The target is a PHB depolymerase family esterase from Bradyrhizobium sp.

Target sequence: MELPVSLAENVDYLKRLRELSGFAGFGERARTLRPPRSPLKETEQFGANPGELKMLSYVPTNRQPSPALVVVLHGCGQTAAGYDLGAGWSTLARHYGFALLMPEQTRANNVSTCFNWFRPDDVARDHGEAGSIRQMIARMVADYHIDKRRIFITGLSAGGAMTAAMLANYPELFAAGAIIAGLPFGVA

Starting minibinder sequence: KIVLVFDTNAIEKIIQNVMPALIEYGEDKEDKEKSLKKLKKAVKKAEEDSDDDDSVEAEIIEI

All structures and binding outcomes described here are computational predictions, and none has been measured.

The first candidate carries Glu27Ser in the binder's first helix, where the glutamate lies against target Arg150 and forms a salt bridge with it. The binder bearing Glu27Ser is predicted to engage the target more tightly than the starting design does. Serine still touches Arg150, although the salt bridge disappears and binder Lys1 loses contact with target Ala176. The charge pair thus appears dispensable, but the contacts do not explain the gain. This candidate becomes the parent sequence, the best design so far and the basis for further substitutions.

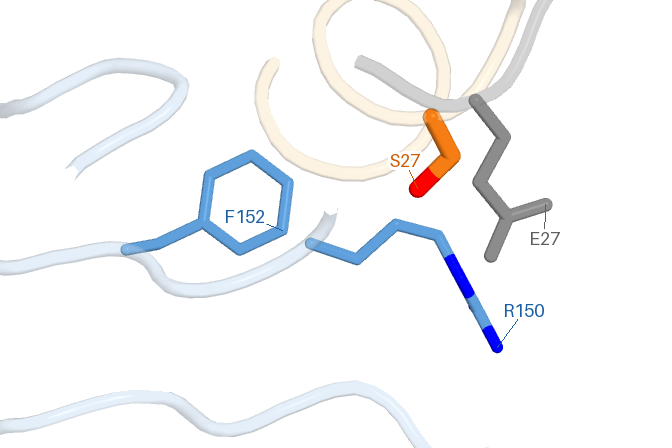
Glu27Ser is shown with the old side chain in gray, the new one in orange, and target Arg150 and Phe152 in blue. Each close-up shows one of several predicted models, with close polar atoms joined by dashes; some don't hold up in repeat predictions, and the text doesn't count them.

Leu22Gln replaces a leucine of the first helix that rests on target Ala176 and Gly177. This variant is predicted to bind far less strongly than the parent sequence and is set aside. It cannot be placed reliably on the target, so its contacts are unknown. A polar amide is probably a poor substitute for a hydrophobic side chain covering these small residues.

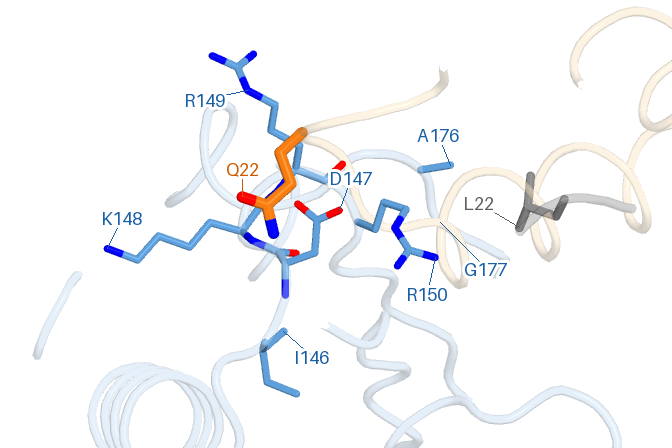
Leu22Gln is overlaid on the earlier design's pose, near target Arg149, Arg150, Ala176 and Gly177.

The next candidate combines Lys1Arg, Asp7Asn and Ile15Val. In the binder's first strand, Lys1 hydrogen-bonds to the backbone of target Pro171 and Phe174 and touches Ala175, while Asp7 has no persistent partner. Helical Ile15 lies against target Tyr83 and Trp89. The computed result is an improvement on the parent sequence, and all three substitutions are carried forward. Arg1 keeps the Phe174 and Ala175 interactions, Asn7 remains unengaged, and Val15 meets target Ala87 and Trp89. Binder Ile11 now reaches Tyr83, and binder Ile14 reaches target Ile180. The smaller valine may let the helix settle differently, although no single substitution can be credited.

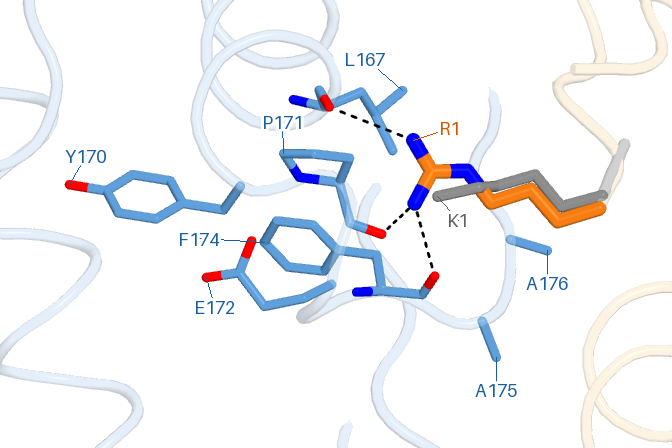
Lys1Arg is shown among target residues including Pro171, Phe174 and Ala175.

Glu12Met alters a position in the first helix where glutamate only grazes target Gly86 and Ala87. The binder bearing it is predicted to engage the target far less tightly than the parent sequence does. Methionine contacts target Leu14, Arg18 and Ala87, and binder Val5 gains contact with target Ile179. These additions do not account for the loss, but the position may prefer a charged, readily solvated side chain.

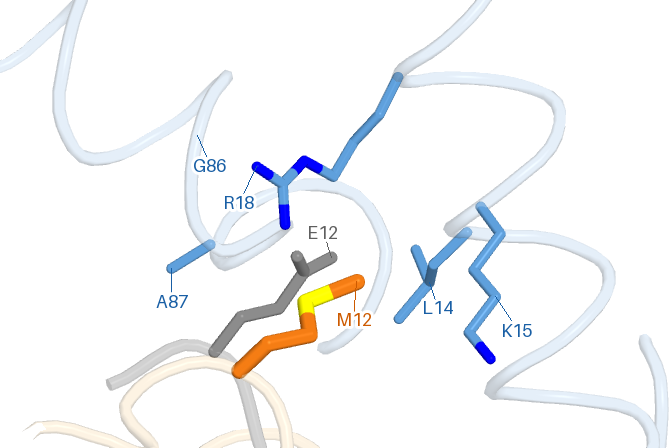
Glu12Met is shown near target Leu14, Arg18, Gly86 and Ala87, with the old binder overlaid on the new pose.

Asn9Ser, Ile11Val and Glu12Met are then introduced together. Binder Asn9 sits in a loop without lasting target contact, Ile11 rests on target Tyr83 and Leu156, and Glu12 brushes target Gly86 and Ala87. The variant is expected to bind far less strongly than the parent sequence. Val11 retains the isoleucine's partners, Met12 lies on Ala87, and binder Val5 again meets target Ile179. Glu12Met is the likeliest cause, given its effect alone.

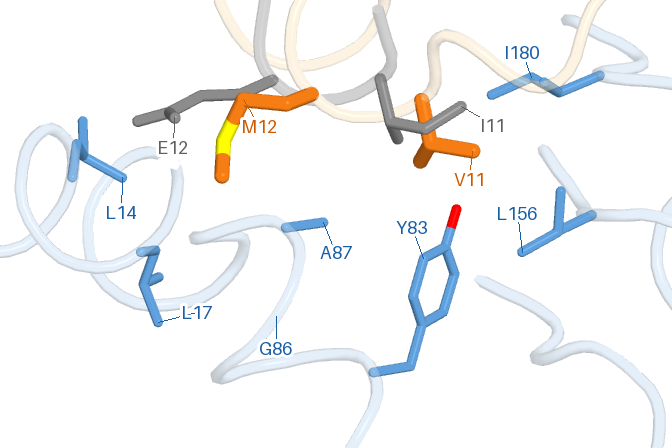
Ile11Val and Glu12Met are shown with target Tyr83, Gly86, Ala87 and Leu156.

Asp51Ser changes a binder loop residue that makes no sustained contact with the target. The prediction is essentially no change from the parent sequence, which is retained. Serine is equally uninvolved, suggesting that the charge here matters little to the interface.

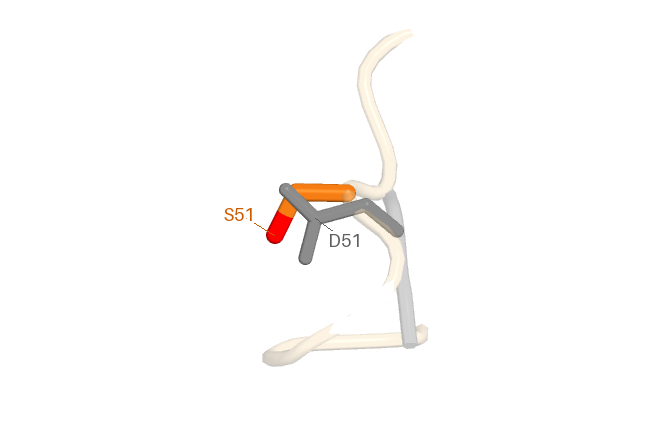
Asp51Ser is shown with no target residue near enough to draw.

Another candidate joins Ile2Val, Glu12Met and Asp53Glu. Binder Ile2 pairs through its backbone with target Gly177, Glu12 lightly touches target Gly86 and Ala87, and the loop residue Asp53 has no regular partner. The binder bearing these substitutions is modelled as engaging the target far less tightly than the parent sequence. Val2 preserves the backbone hydrogen bond, Met12 contacts Ala87, and Glu53 stays free of the target. A large loss again accompanies methionine at position 12, strengthening the case against it.

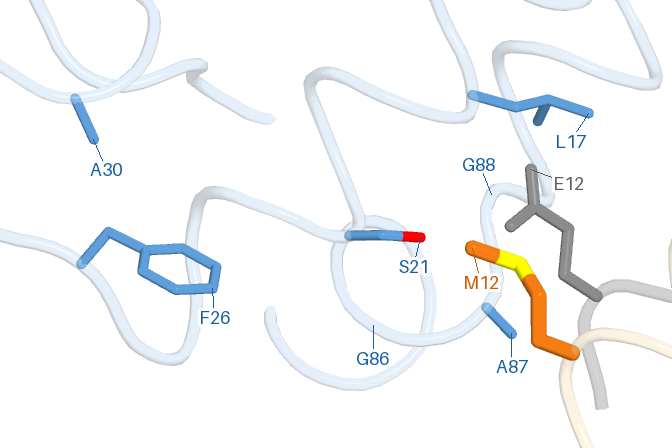
Glu12Met is shown with target residues including Gly86, Ala87 and Gly88.

Ile2Val and Ile11Val are next combined with Lys37Glu. The binder's Ile2 bonds to the backbone of target Gly177, its Ile11 contacts target Tyr83 and Leu156, and its Lys37, in the second helix, has no stable target contact. This variant is predicted to engage the target less strongly than the parent sequence. Both valines keep the existing interactions and Glu37 adds none, so the contacts offer no explanation. Valine may fill the space at position 11 less completely, but its effect is not isolated.

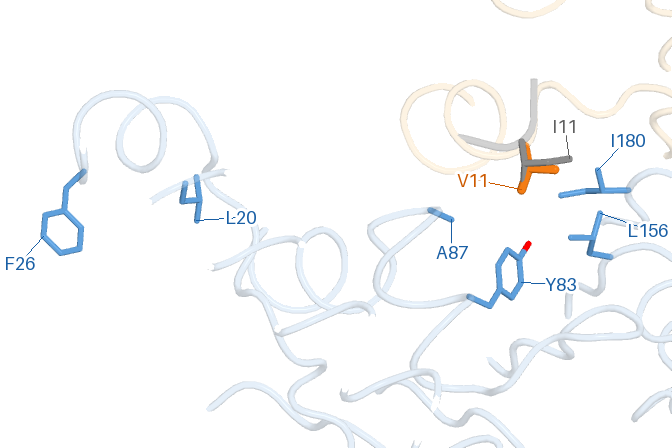
Ile11Val is shown near target Tyr83, Ala87, Leu156 and Ile180.

Arg1Ile, Pro20Met and Leu22Gln together alter the binder's first strand and first helix. Arg1 bonds to the backbone of target Phe174 and touches Ala175, Pro20 sits against target Leu92 and Tyr96, and Leu22 covers target Ala176 and Gly177. The computed outcome is a large regression from the parent sequence, and no dependable binding arrangement emerges. Leu22Gln behaves this way alone and could suffice to explain the result, leaving the other substitutions unresolved.

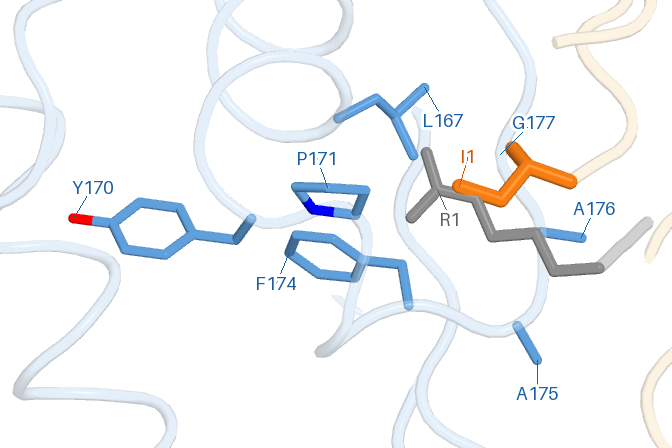
Arg1Ile is shown with target Pro171, Phe174, Ala175 and Ala176.

Asn9Ser, Tyr25Trp and Lys37Glu affect a loop, the first helix and the second helix of the binder, respectively, at positions that do not consistently touch the target. The binder bearing them is expected to engage the target less tightly than the parent sequence does. Trp25 gains contact with target Ala176, while Ser9 and Glu37 gain none. Lys37Glu has now appeared in two weaker candidates, but never alone, so the cause remains uncertain.

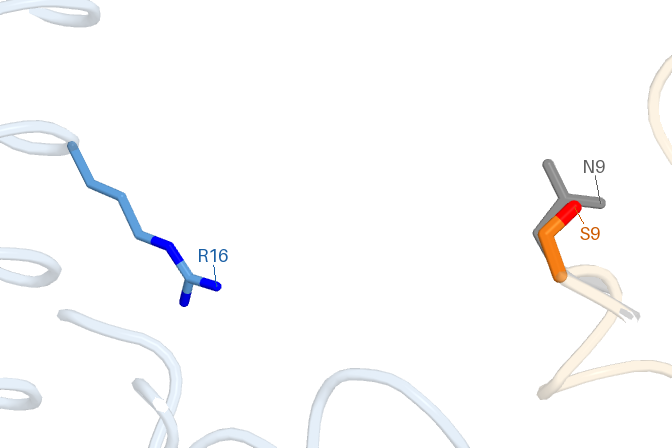
Asn9Ser is shown beside target Arg16.

The following candidate contains Arg1Pro, Thr8Ser and Lys29Glu. Binder Arg1 engages target Phe174 and Ala175. In the binder's loops, Thr8 skims target Tyr13, Ile180 and Ala181, and Lys29 lies against the similarly charged target Arg149. The variant is predicted to bind less strongly than the parent sequence. Pro1 loses the hydrogen bond to Phe174, all the new residues make only glancing contacts, and binder Ile23 parts from target Phe152. Any benefit from relieving the repulsion with Arg149 seems to be outweighed, perhaps by the looser attachment at the start of the strand.

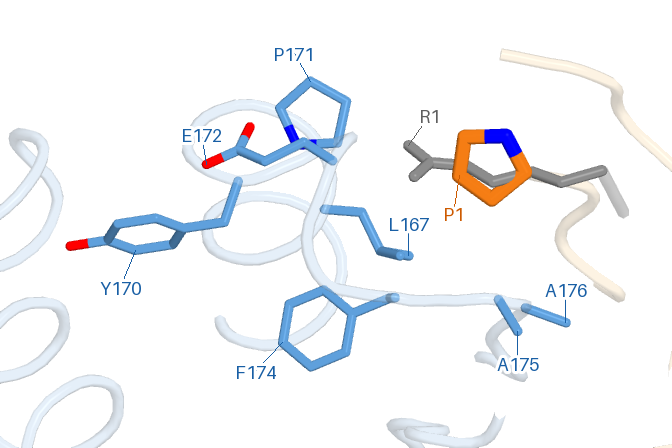
Arg1Pro is shown near target Pro171, Phe174, Ala175 and Ala176.

Ile63Glu places a charged side chain at the end of the binder's second strand, where isoleucine has no lasting target contact. Predicted binding shows no appreciable change from the parent sequence, and the substitution is not kept. Glu63 also finds no partner, which probably explains the tolerance, although binder Val3 loses its contact with target Ile179.

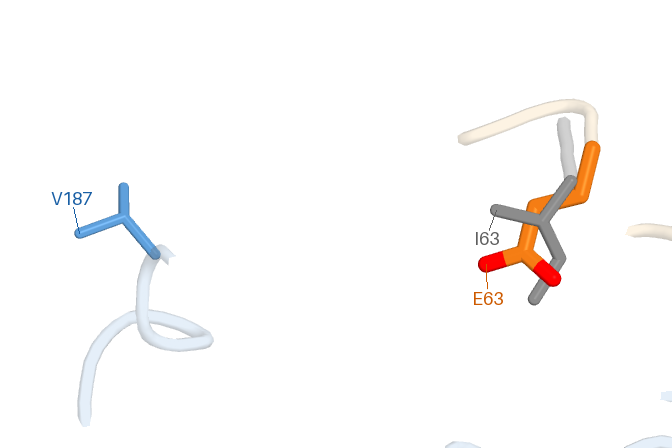
Ile63Glu is shown with target Val187.

Lys41Arg exchanges basic residues in the binder's second helix, at a site without persistent target contact. The binder bearing it is predicted to engage the target about as tightly as the parent sequence, which stays in place. Arg41 preserves the charge and remains unengaged, and a new contact between binder Ile11 and target Ile180 brings no evident advantage.

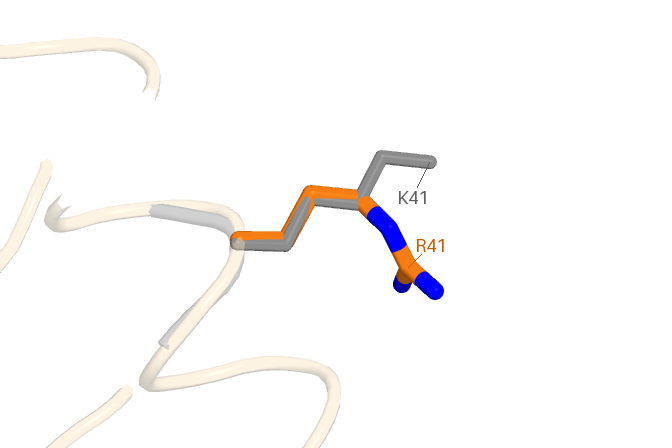
Lys41Arg is shown without target residues, as none lies close enough.

Phe6Leu changes a residue of the first strand that forms backbone hydrogen bonds with target Ile179 and Ala181 and leans on Ile180. This variant is computed to bind about as strongly as the parent sequence and is not adopted. Leucine maintains all these interactions, though binder Ile14 no longer meets Ile180. Backbone pairing and a hydrophobic side chain appear sufficient here, without an aromatic ring.

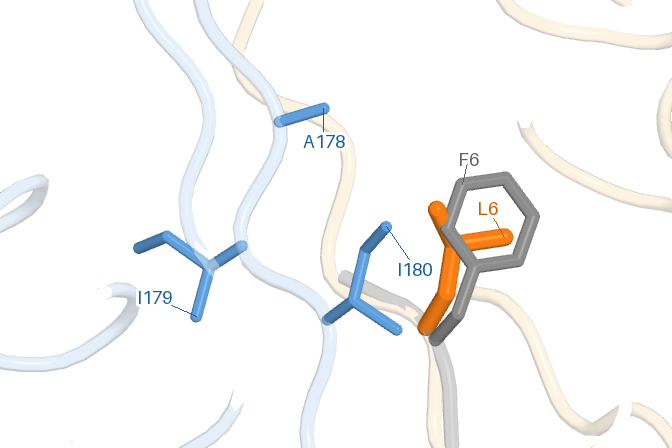
Phe6Leu is shown alongside target Ala178, Ile179 and Ile180.

Arg1Leu, Asn9Val and Glu12Arg are made together. In the parent sequence, Arg1 bonds to target Phe174 and touches Ala175, Asn9 lacks a steady partner, and Glu12 grazes target Gly86 and Ala87. The modelled outcome is essentially unchanged, so the parent sequence stands. Leu1 loses the hydrogen bond but rests on target Ala175 and Ala176, Val9 reaches target Arg16 and Leu183, and Arg12 bonds to the Gly86 backbone while touching Ala87. Binder Thr8 also gains a backbone hydrogen bond with target Gly182, and binder Ile11 meets target Ile180. Gains and losses may cancel. The tolerance of arginine, at least in this combination, fits a preference at position 12 for polarity more than for negative charge.

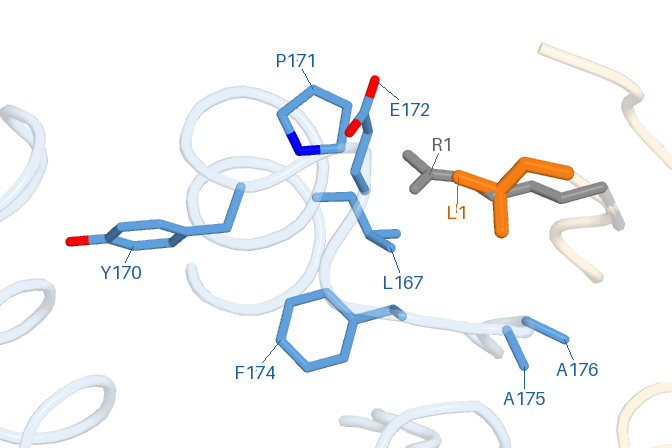
Arg1Leu is shown with target Phe174, Ala175 and Ala176 among its neighbours.

Ile11Leu moves the branch point of the helical side chain that contacts target Tyr83 and Leu156. The binder bearing Ile11Leu is predicted to engage the target far less tightly than the parent sequence does. Leucine keeps those partners and adds target Ala87 and Ile180, while binder Val5 meets target Ile179. The contacts alone do not explain the loss. Since the two side chains are isomers, the site may be sensitive to shape as well as hydrophobicity.

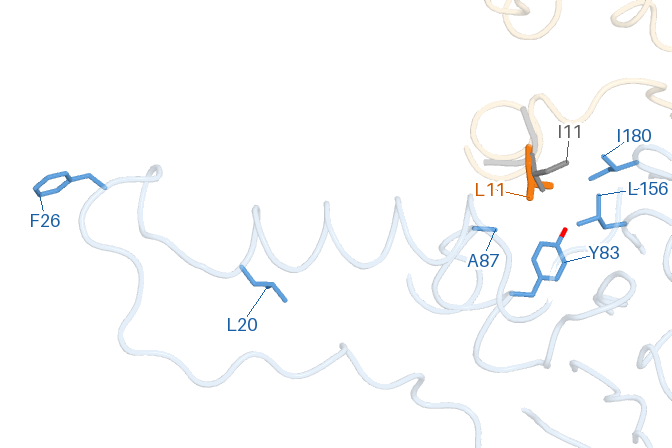
Ile11Leu is shown among target Tyr83, Ala87, Leu156 and Ile180.

Leu4Gln falls in the middle of the binder's first strand, where leucine pairs with the backbone of target Gly177 and Ile179 and lies against Ala178. The variant is expected to bind far less strongly than the parent sequence. The binder shifts, and Gln4 holds no stable contact. Binder Ile2 loses its hydrogen bond to Gly177, while binder Arg1 and Val3 separate from target Ala175 and Leu167, respectively. Glutamine could in principle form the same backbone bonds, so the nonpolar side chain probably helps hold the strand in place.

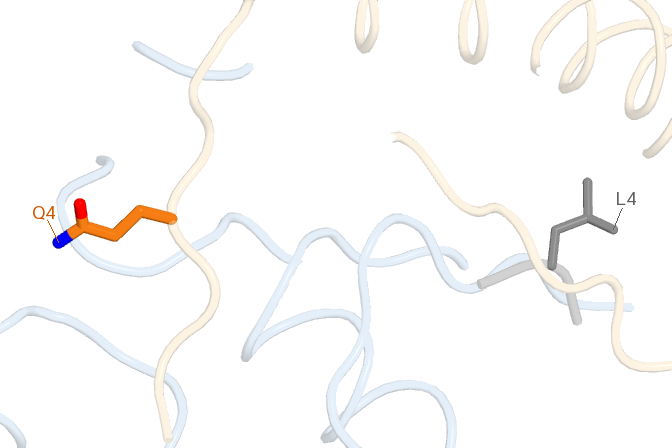
Leu4Gln is shown with the old binder overlaid on the new pose and no target residue within drawing range.

Ile11Thr introduces a hydroxyl group where the binder's isoleucine meets target Tyr83 and Leu156. The predicted result is a regression from the parent sequence. Threonine keeps the contact with Tyr83 but loses Leu156. It branches at the same carbon as isoleucine, which may explain why the penalty is milder than with leucine, yet it is smaller and more polar and probably fills this hydrophobic site less well.

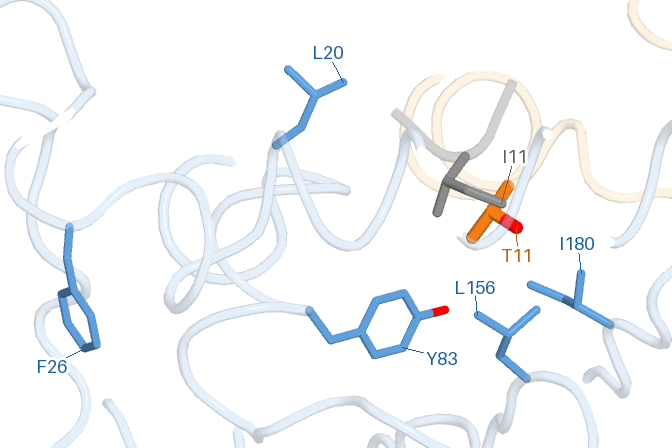
Ile11Thr is shown near target Tyr83, Leu156 and Ile180.

The best design overall is the third candidate, which carries Lys1Arg, Asp7Asn, Ile15Val and Glu27Ser. It is predicted to bind far better than the starting design, and its interface is modelled with confidence.

Final sequence: RIVLVFNTNAIEKIVQNVMPALIEYGSDKEDKEKSLKKLKKAVKKAEEDSDDDDSVEAEIIEI

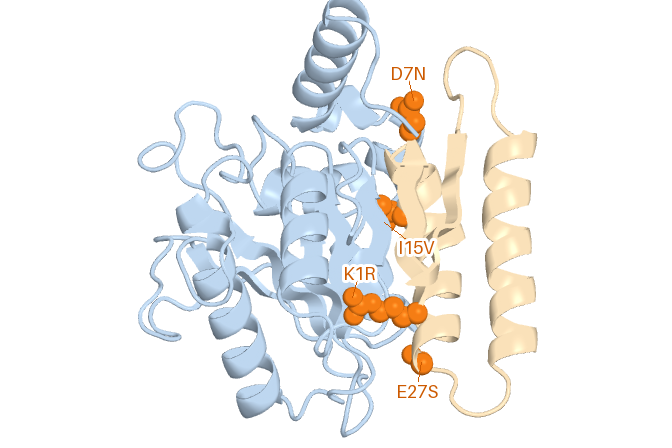
The final complex is shown with the target in pale blue, the binder in pale orange, and side chains that differ from the start as orange spheres.

The predictions favor a binder that pairs a strand with the target's backbone from Gly177 to Ala181, through binder positions 2, 4 and 6. Nonpolar side chains accompany this pairing: Val3 lies on target Leu167 and Ile179, Leu4 appears to anchor the strand at target Ala178, and position 6 accepts phenylalanine or leucine against target Ile180. Position 1 accommodates lysine, arginine or leucine in the combinations examined, whereas proline occurs in a weaker candidate.

Along the binder's first helix, the predictions favor isoleucine at position 11 against target Tyr83 and Leu156, and leucine at position 22 over target Ala176 and Gly177. Binder Val15 and Met19 cover target Trp89, Pro20 meets target Leu92 and Tyr96, Ile23 contacts target Val70, Phe98 and Phe152, and Gln16 hydrogen-bonds to the backbone of target Ala87 and Gly88, although none of these positions is varied alone. A charged residue appears to suit position 12, and serine is preferred to glutamate at position 27 despite the lost salt bridge. The substitutions at binder positions 41, 51 and 63, outside the interface, make little difference. The predictions argue against glutamine at positions 4 and 22, leucine or threonine at position 11, and methionine at position 12, even where the new side chain touches more of the target.